# Substitutions in a minibinder designed against the LacA subunit of galactose-6-phosphate isomerase

The target was the LacA subunit of galactose-6-phosphate isomerase from Staphylococcaceae.

Target sequence: MSIVIHSDAQSQELKDFILKSLADADYEIEDLSASSSAKTIDEITFEVTKYVQEHEGTKAIIIDKYGIAPFILANKQKNIIAATVSDEQSAKMTHRHNNTNVIVLGSEVVGKLNALNCVKAFLKAGYDAGRHQIRIDMLNSLC

Starting binder sequence: QRYRMSADELLRDLVRIILELIDRNPDPEEVYQIVRQLARRAARILRRQGDEDGDQVFFLPLIVFARHVPV

Predicted structure:
Amino acid sequence: MSIVIHSDAQSQELKDFILKSLADADYEIEDLSASSSAKTIDEITFEVTKYVQEHEGTKAIIIDKYGIAPFILANKQKNIIAATVSDEQSAKMTHRHNNTNVIVLGSEVVGKLNALNCVKAFLKAGYDAGRHQIRIDMLNSLC
Amino acid sequence: QRYRMSADELLRDLVRIILELIDRNPDPEEVYQIVRQLARRAARILRRQGDEDGDQVFFLPLIVFARHVPV
Repeated sequence: MSIVIHSDAQSQELKDFILKSLADADYEIEDLSASSSAKTIDEITFEVTKYVQEHEGTKAIIIDKYGIAPFILANKQKNIIAATVSDEQSAKMTHRHNNTNVIVLGSEVVGKLNALNCVKAFLKAGYDAGRHQIRIDMLNSLC
Repeated sequence: QRYRMSADELLRDLVRIILELIDRNPDPEEVYQIVRQLARRAARILRRQGDEDGDQVFFLPLIVFARHVPV
């Protein structure tokens, strides 16, 4: 499974905490912020969604101040299903039911341990498909 | 008689409401908060009925909002 993380400048501390906390896990997480020249949340979000679009099966995490702008911007991109999450159960279930490939965290909204638990639950979750995919397909046809 | 609300019925109603809200209010962050509250209430209705689809009913309307709100 391919995994990427990115953040705005003010959320780098939370991103680094998550990466450090997962360093001993069997996850290979690519930190896009380490080599990026992106400065706006639009550019950051687009770098993430482009990576996900180019690498099937990728799960991504975006962190900014409130977790709203990346959520809106990411969902406009083809084949992207993004969710802002603020608790472990929601992070798991949005992937299980909606095949979410991007989660968004607000660094001013969630604490460090809560954010870490959201990421762990999201990365561990599998997609259930079935009736849930039928609803996603119907929703995509409305747009 | 008491109604059992279906996930599909709630989603259809929420989509209609969300598109109307977007038309009337230019502030995406304000509309986001309203949609989030409506989605949470719809999910709670399903949970009280024992329906497993509450988490999908919470997130899908927010995705509809994100896809339609102008940036």

All structures, and all judgments of whether a substitution helped, harmed or preserved binding, were computed rather than measured.

## Trial 1: D53Y

Substituting the binder's loop residue D53 with tyrosine decreased predicted affinity. The aspartate had formed salt bridges with target R131 and R135. Tyrosine lay against these arginines and H132, and binder L11 reached target M138, but the added packing apparently did not replace the lost charge pairing.

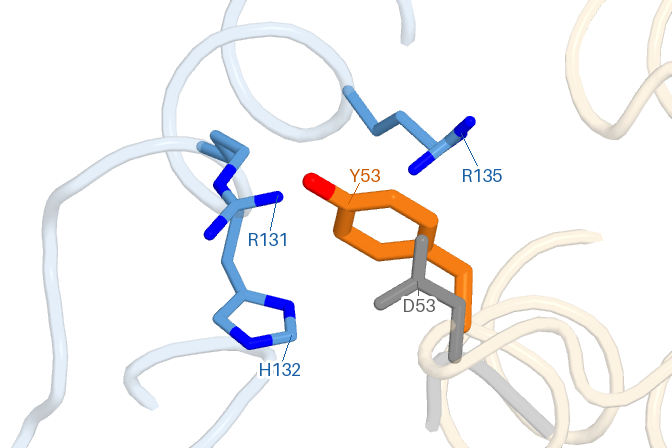
Binder substitution D53Y beside target R131, H132 and R135, with the old side chain in gray, the new one in orange and target residues in blue. Each close-up shows one of several predicted models, with close polar atoms joined by dashes; the text goes by what most predictions agree on, which may be fewer bonds.

## Trial 2: P28L

Predicted binding was weaker with P28L, in binder helix 2. Proline had only grazed target I72, and leucine made no persistent contact. So small a contact change did not explain the result.

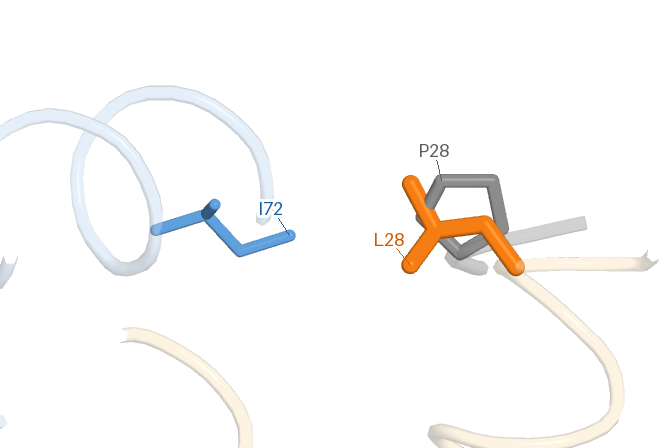
Binder substitution P28L, shown with target I72.

## Trial 3: D53I and I63N

Together, D53I and I63N caused a large predicted loss. Isoleucine in the binder loop touched target R135 but could not form the aspartate's salt bridges. In helix 3, I63 had rested against target N75 and L139, whereas asparagine hydrogen-bonded to N75, N98 and the A82 backbone. Binder Q56 also lost its hydrogen bond to target N98. Removing either the charge or the hydrophobic side chain could have been responsible.

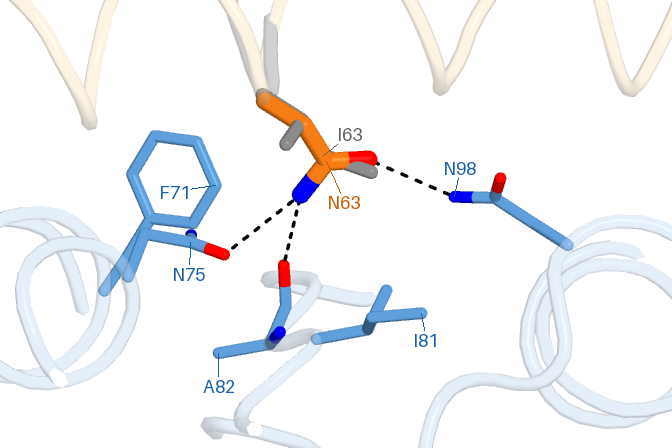
Binder substitution I63N among target F71, N75, I81, A82 and N98.

## Trial 4: E52Q and F65L

With E52Q and F65L, the binder was less likely to bind, by the model. Neutralizing loop residue E52 removed a salt bridge to target R131 and left only a faint contact with H97. In helix 3, the smaller leucine failed to maintain the contact of F65 with target I72. Binder D55 gained a hydrogen bond to target H97, evidently without compensating, and the effects of the two substitutions could not be separated.

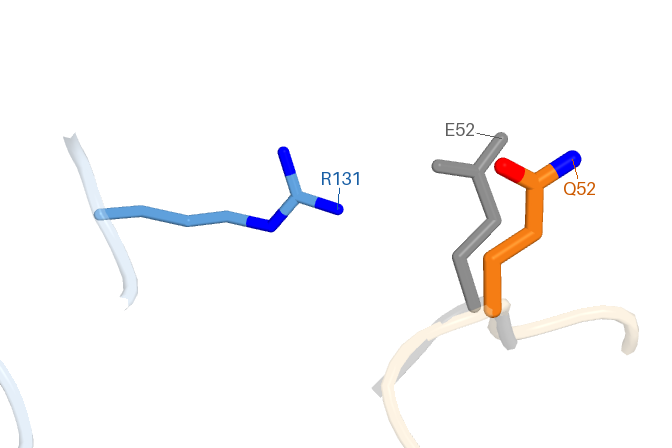
Binder substitution E52Q near target R131.

## Trial 5: F65H

F65H sharply decreased predicted affinity. Phenylalanine had lain against target I72, which histidine scarcely reached, and binder Q56 lost a hydrogen bond to target H132. A smaller, more polar ring was probably a poor partner for the aliphatic side chain of I72.

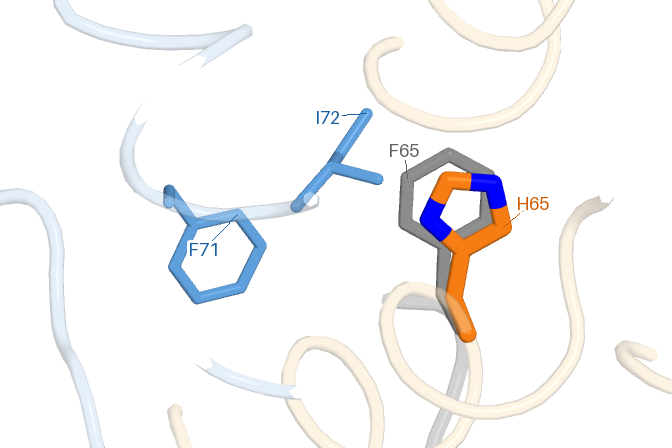
Binder substitution F65H beside target F71 and I72.

## Trial 6: V69R

A large predicted loss followed V69R, in the binder's C-terminal loop. Arginine retained both the packing against target I72 and the backbone hydrogen bond to K76, so the contacts offered no explanation. One possibility was that a positive charge was unfavorable so near the target lysine.

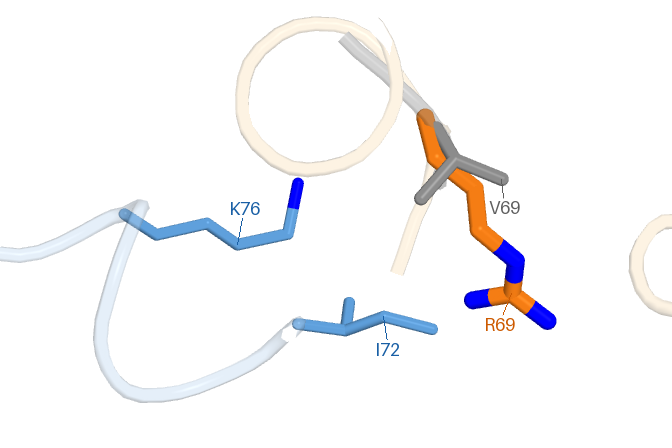
Binder substitution V69R with target I72 and K76.

## Trial 7: E29W and R67P

The combination of E29W and R67P made predicted binding much weaker. Binder E29, in helix 2, had brushed target I68. R67, in helix 3, had hydrogen-bonded to target N140 and the backbones of N75 and I80, while lying against N75 and C143. The variant could not be placed reliably on the target, leaving its contacts unknown. Proline cannot supply those side-chain bonds and tends to disrupt helices, although the tryptophan may also have contributed.

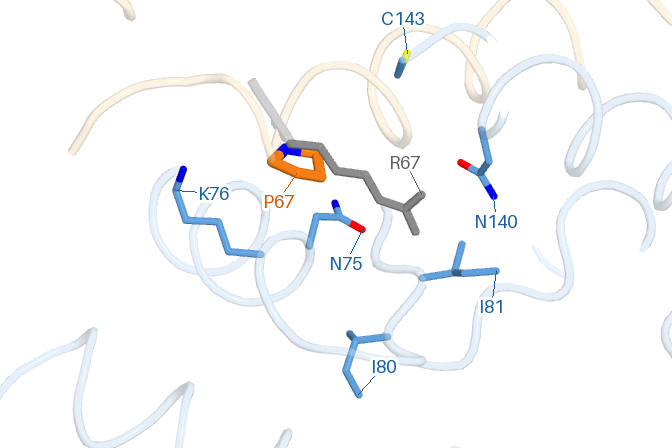
Binder substitution R67P with target N75, K76, I80, I81, N140 and C143.

## Trial 8: V64F

Predicted affinity increased with V64F, in binder helix 3. Valine had contacted target L139, and phenylalanine kept that contact while extending to L142. The larger side chain probably covered more of this hydrophobic face of the target helix. This variant became the parent sequence.

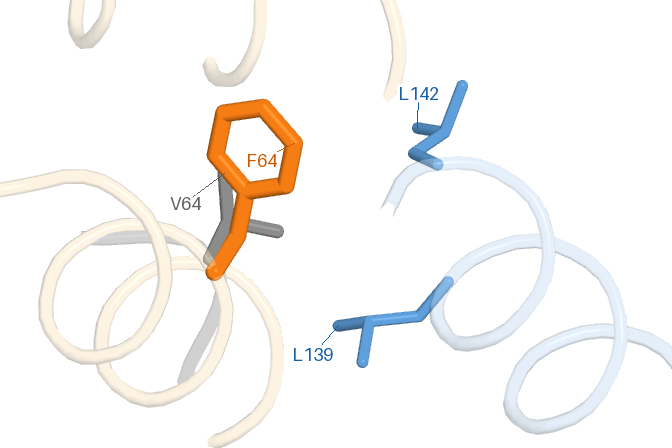
Binder substitution V64F beside target L139 and L142.

## Trial 9: D55E

D55E left predicted binding essentially unchanged. Aspartate and glutamate both rested against target M93, suggesting that this helix 3 position tolerated an extra methylene without benefiting from it. The parent sequence kept D55.

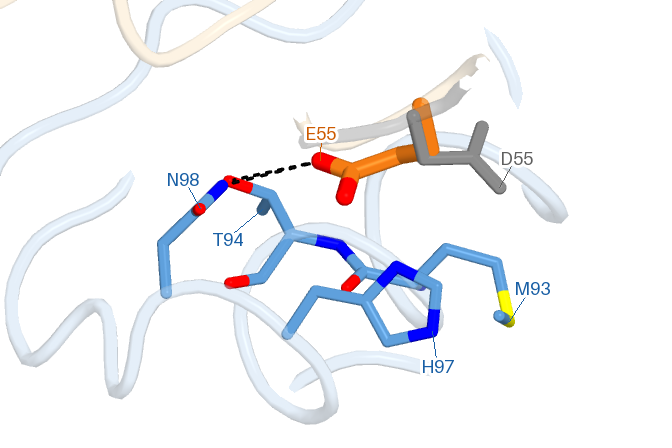
Binder substitution D55E near target M93, T94, H97 and N98.

## Trial 10: H68V

H68V, at the end of binder helix 3, produced a predicted gain. Histidine had made only marginal contacts with target K76, L142 and C143, and valine likewise just skimmed K76 and C143. The neighboring binder R67 gained a backbone hydrogen bond to target K76, while binder I63 lost contact with target N75. Any benefit may therefore have been indirect, through the seating of the helix end. H68V joined V64F in the parent sequence.

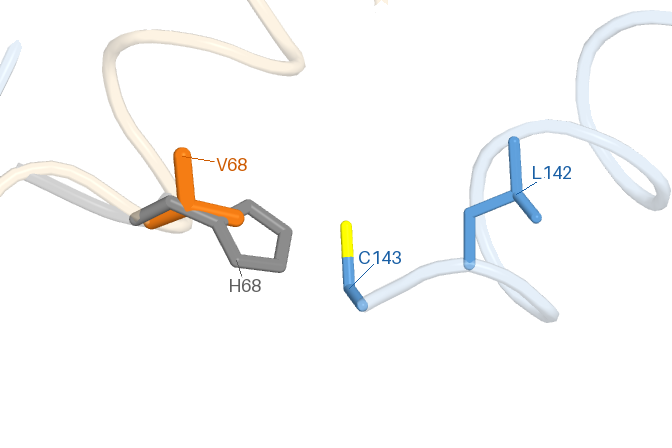
Binder substitution H68V near target L142 and C143.

## Trial 11: D53L and F65Y

By the model, a binder carrying D53L and F65Y was far less likely to bind. Leucine still touched target R135 but gave up the salt bridges to it and R131. Tyrosine, despite differing from F65 by only a hydroxyl, nearly lost contact with target I72. Both changes resembled earlier unfavorable ones at these positions, but their separate contributions were unknown.

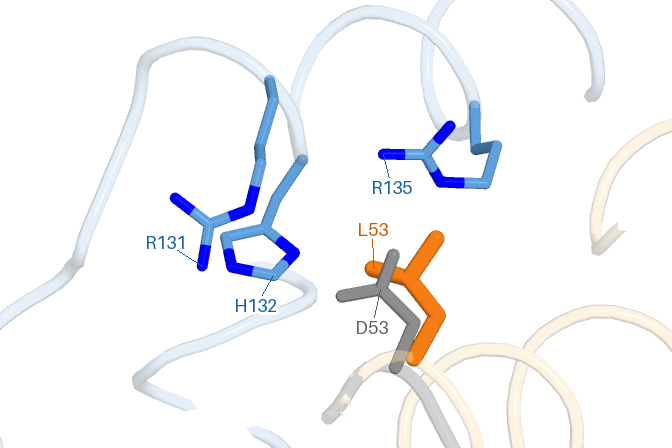
Binder substitution D53L beside target R131, H132 and R135.

## Trial 12: E52H and L60R

Predicted affinity fell steeply with E52H and L60R. Binder E52 was only marginally in touch with target H97 and R131 in this parent sequence, and histidine made no lasting contact. L60, in helix 3, had nestled against target N98, R135 and L139, whereas arginine merely grazed N98. Salt bridges from binder D8 to target R135 and from binder D53 to target R131 also disappeared. A positive charge in a partly hydrophobic site beside R135 was a plausible cause, though L60R was not tested alone.

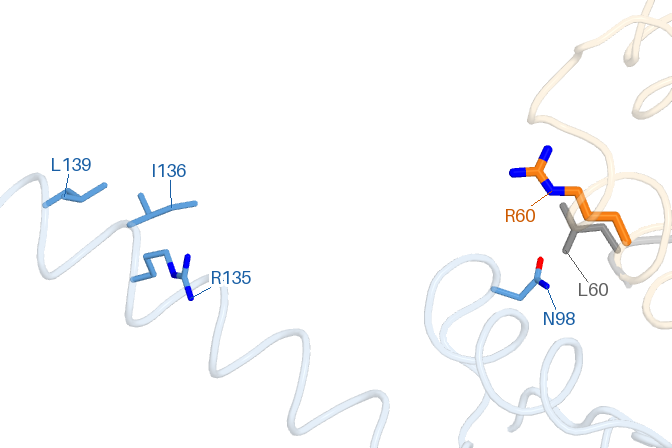
Binder substitution L60R among target N98, R135, I136 and L139.

## Trial 13: F65H

Introduced into the current parent sequence, F65H again gave a large predicted loss. Histidine did not sustain the contact with target I72, and the hydrogen bond from binder Q56 to target H132 was again lost. New contacts from binder I63 to target F71 and N75 did not appear to compensate.

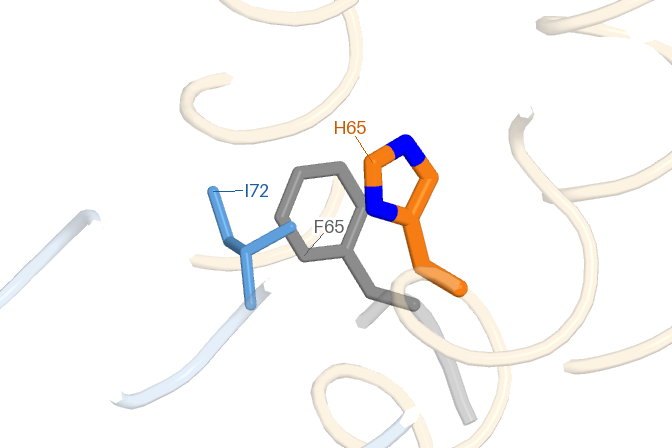
Binder substitution F65H with target I72.

## Trial 14: R67A

R67A weakened predicted binding. Alanine preserved the backbone hydrogen bond to target K76 but lost the arginine's bonds to N140 and the N75 and I80 backbones, along with its packing against N75 and C143. Although other contacts shifted too, the result suggested that the long, hydrogen-bond-donating side chain mattered.

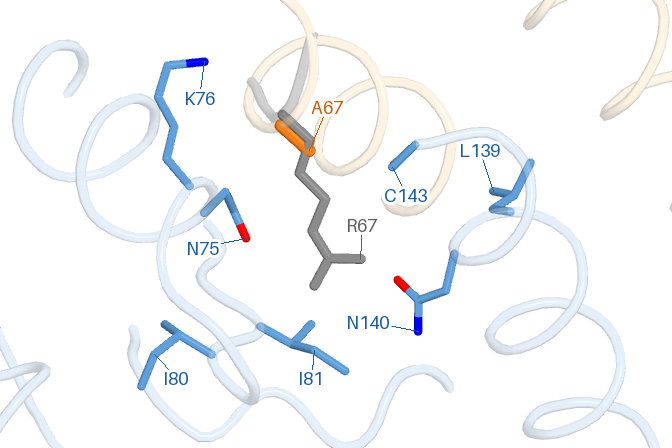
Binder substitution R67A with target N75, K76, I80, I81, L139, N140 and C143.

## Trial 15: D8E

Predicted affinity was about the same after D8E, in binder helix 1. Either acid formed a salt bridge with target R135, and a new contact between binder A7 and that arginine brought no evident benefit. D8 was retained.

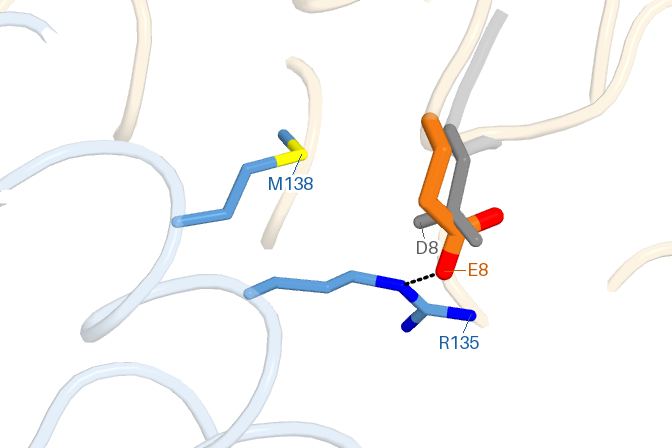
Binder substitution D8E near target R135 and M138.

## Trial 16: R67Y

With R67Y, predicted binding was much weaker. Tyrosine kept the packing against target N75 and C143 and the hydrogen bonds to K76 and N140, but not those to the N75 and I80 backbones. Because alanine had lost more contacts at a smaller predicted cost, the missing bonds were probably not the whole explanation. The rigid ring may have fitted poorly where a flexible arginine had lain.

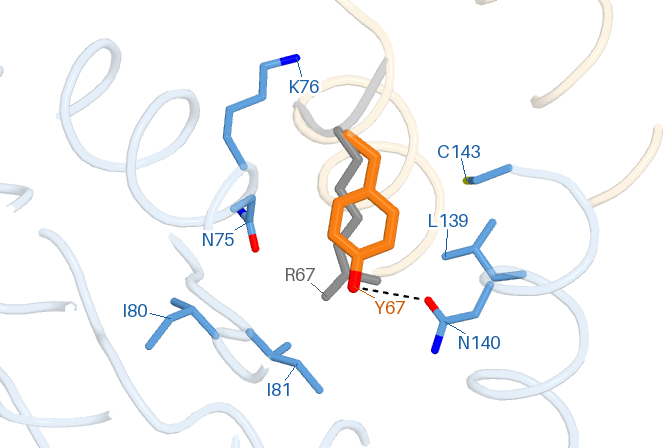
Binder substitution R67Y with target N75, K76, I80, I81, L139, N140 and C143.

## Trial 17: L62M

L62M, in binder helix 3, gave neither a predicted gain nor a loss. Methionine lay against target F71 as leucine had, consistent with a site that accepted either hydrophobic side chain. The parent sequence was unchanged.

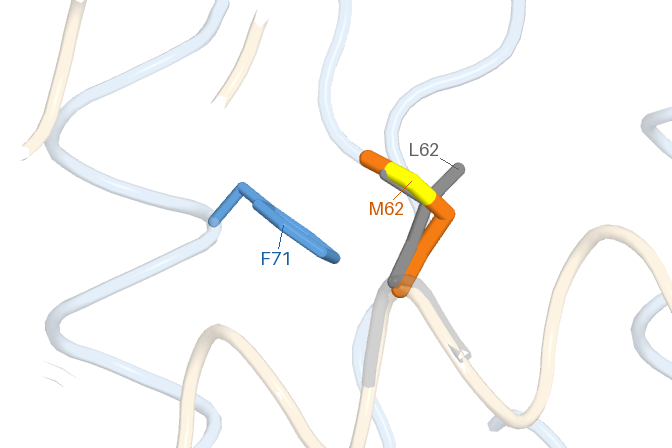
Binder substitution L62M beside target F71.

## Trial 18: F59M

A binder with F59M was about as likely to bind as the parent sequence, by the model. In helix 3, phenylalanine had contacted target A83, V85, S90 and T94, of which methionine kept only A83. The contacts did not explain this tolerance, although binder I63 newly reached target N98. F59 was retained.

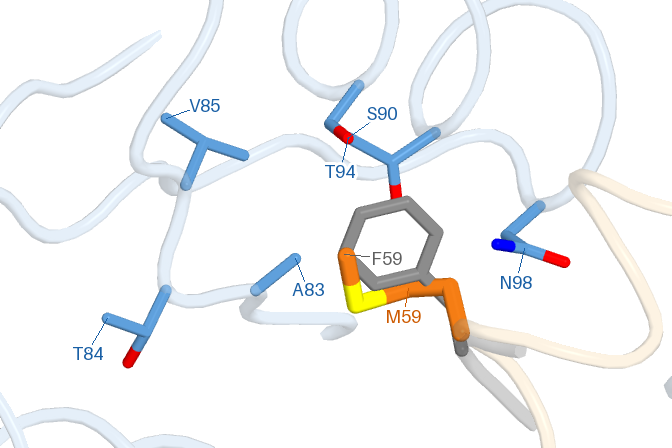
Binder substitution F59M among target A83, T84, V85, S90, T94 and N98.

## Trial 19: L11F and V57Y

L11F and V57Y together strengthened predicted binding. In binder helix 1, L11 had touched target R135, whereas phenylalanine lay against the hydrophobic M138 and L142. In helix 3, V57 had made no consistent contact, but tyrosine rested against target R135 and hydrogen-bonded to it. Binder D55 also gained a hydrogen bond to target H97, while the salt bridge from binder D8 to target R135 and the contact of binder V15 with target L142 were lost. Either aromatic residue, or both, could have accounted for the improvement, and both were carried forward.

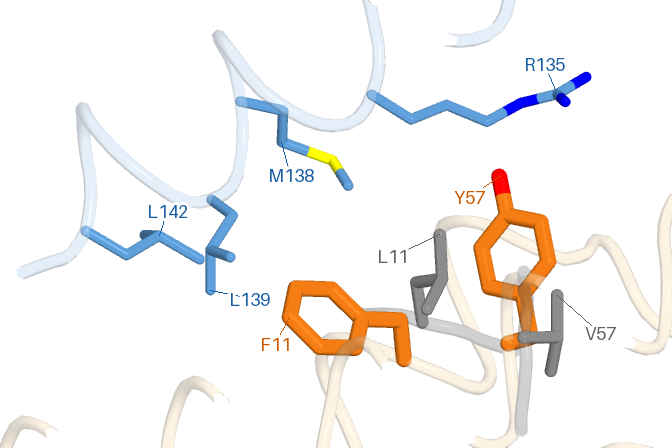
Binder substitutions L11F and V57Y with target R135, M138, L139 and L142.

## Final design and preferences of the target

The best design carried L11F, V57Y, V64F and H68V. Its interface was modelled with confidence, and its predicted binding was much stronger than that of the starting binder.

Final binder sequence: QRYRMSADELFRDLVRIILELIDRNPDPEEVYQIVRQLARRAARILRRQGDEDGDQYFFLPLIFFARVVPV

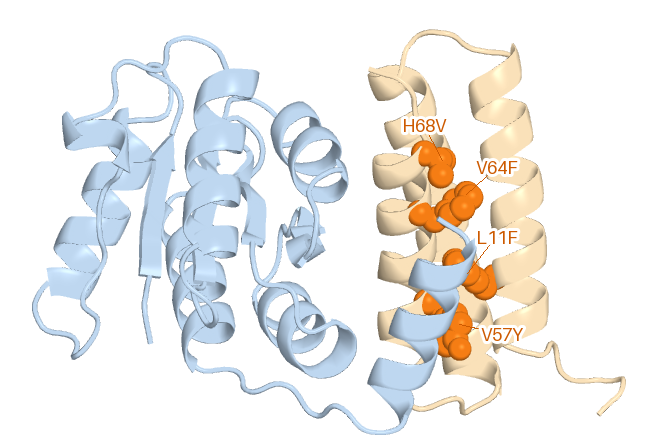
The final complex, with the target in pale blue, the binder in pale orange and side chains that differ from the start as orange spheres.

Binder helix 3 and its flanking loops carried most of the interface. Beside target R131 and R135, the predictions favored an acidic side chain at binder position 53, with Y57 also engaging R135. Binder Q56, which was never varied, hydrogen-bonded to target H97, N98, H132 and R135. Along target M138, L139 and L142, the favored binder residues were hydrophobic: phenylalanine at 64, together with L60, I63 and F11, although these last three were only changed in pairs with other positions.

At the other end of the site, the predictions favored binder F65 against target I72, R67 near target N75, N140 and C143, and valine at binder positions 68 and 69. They tolerated methionine at binder positions 59 and 62, and either acid at 8 and 55.

The substitutions to avoid, according to the predictions, were tyrosine at binder position 53, leucine at 28, histidine at 65, alanine or tyrosine at 67, and arginine at 69. Paired substitutions also cautioned against aliphatic residues at 53, loss of the acid at 52, charged or polar residues at 60 and 63, leucine or tyrosine at 65, and proline at 67.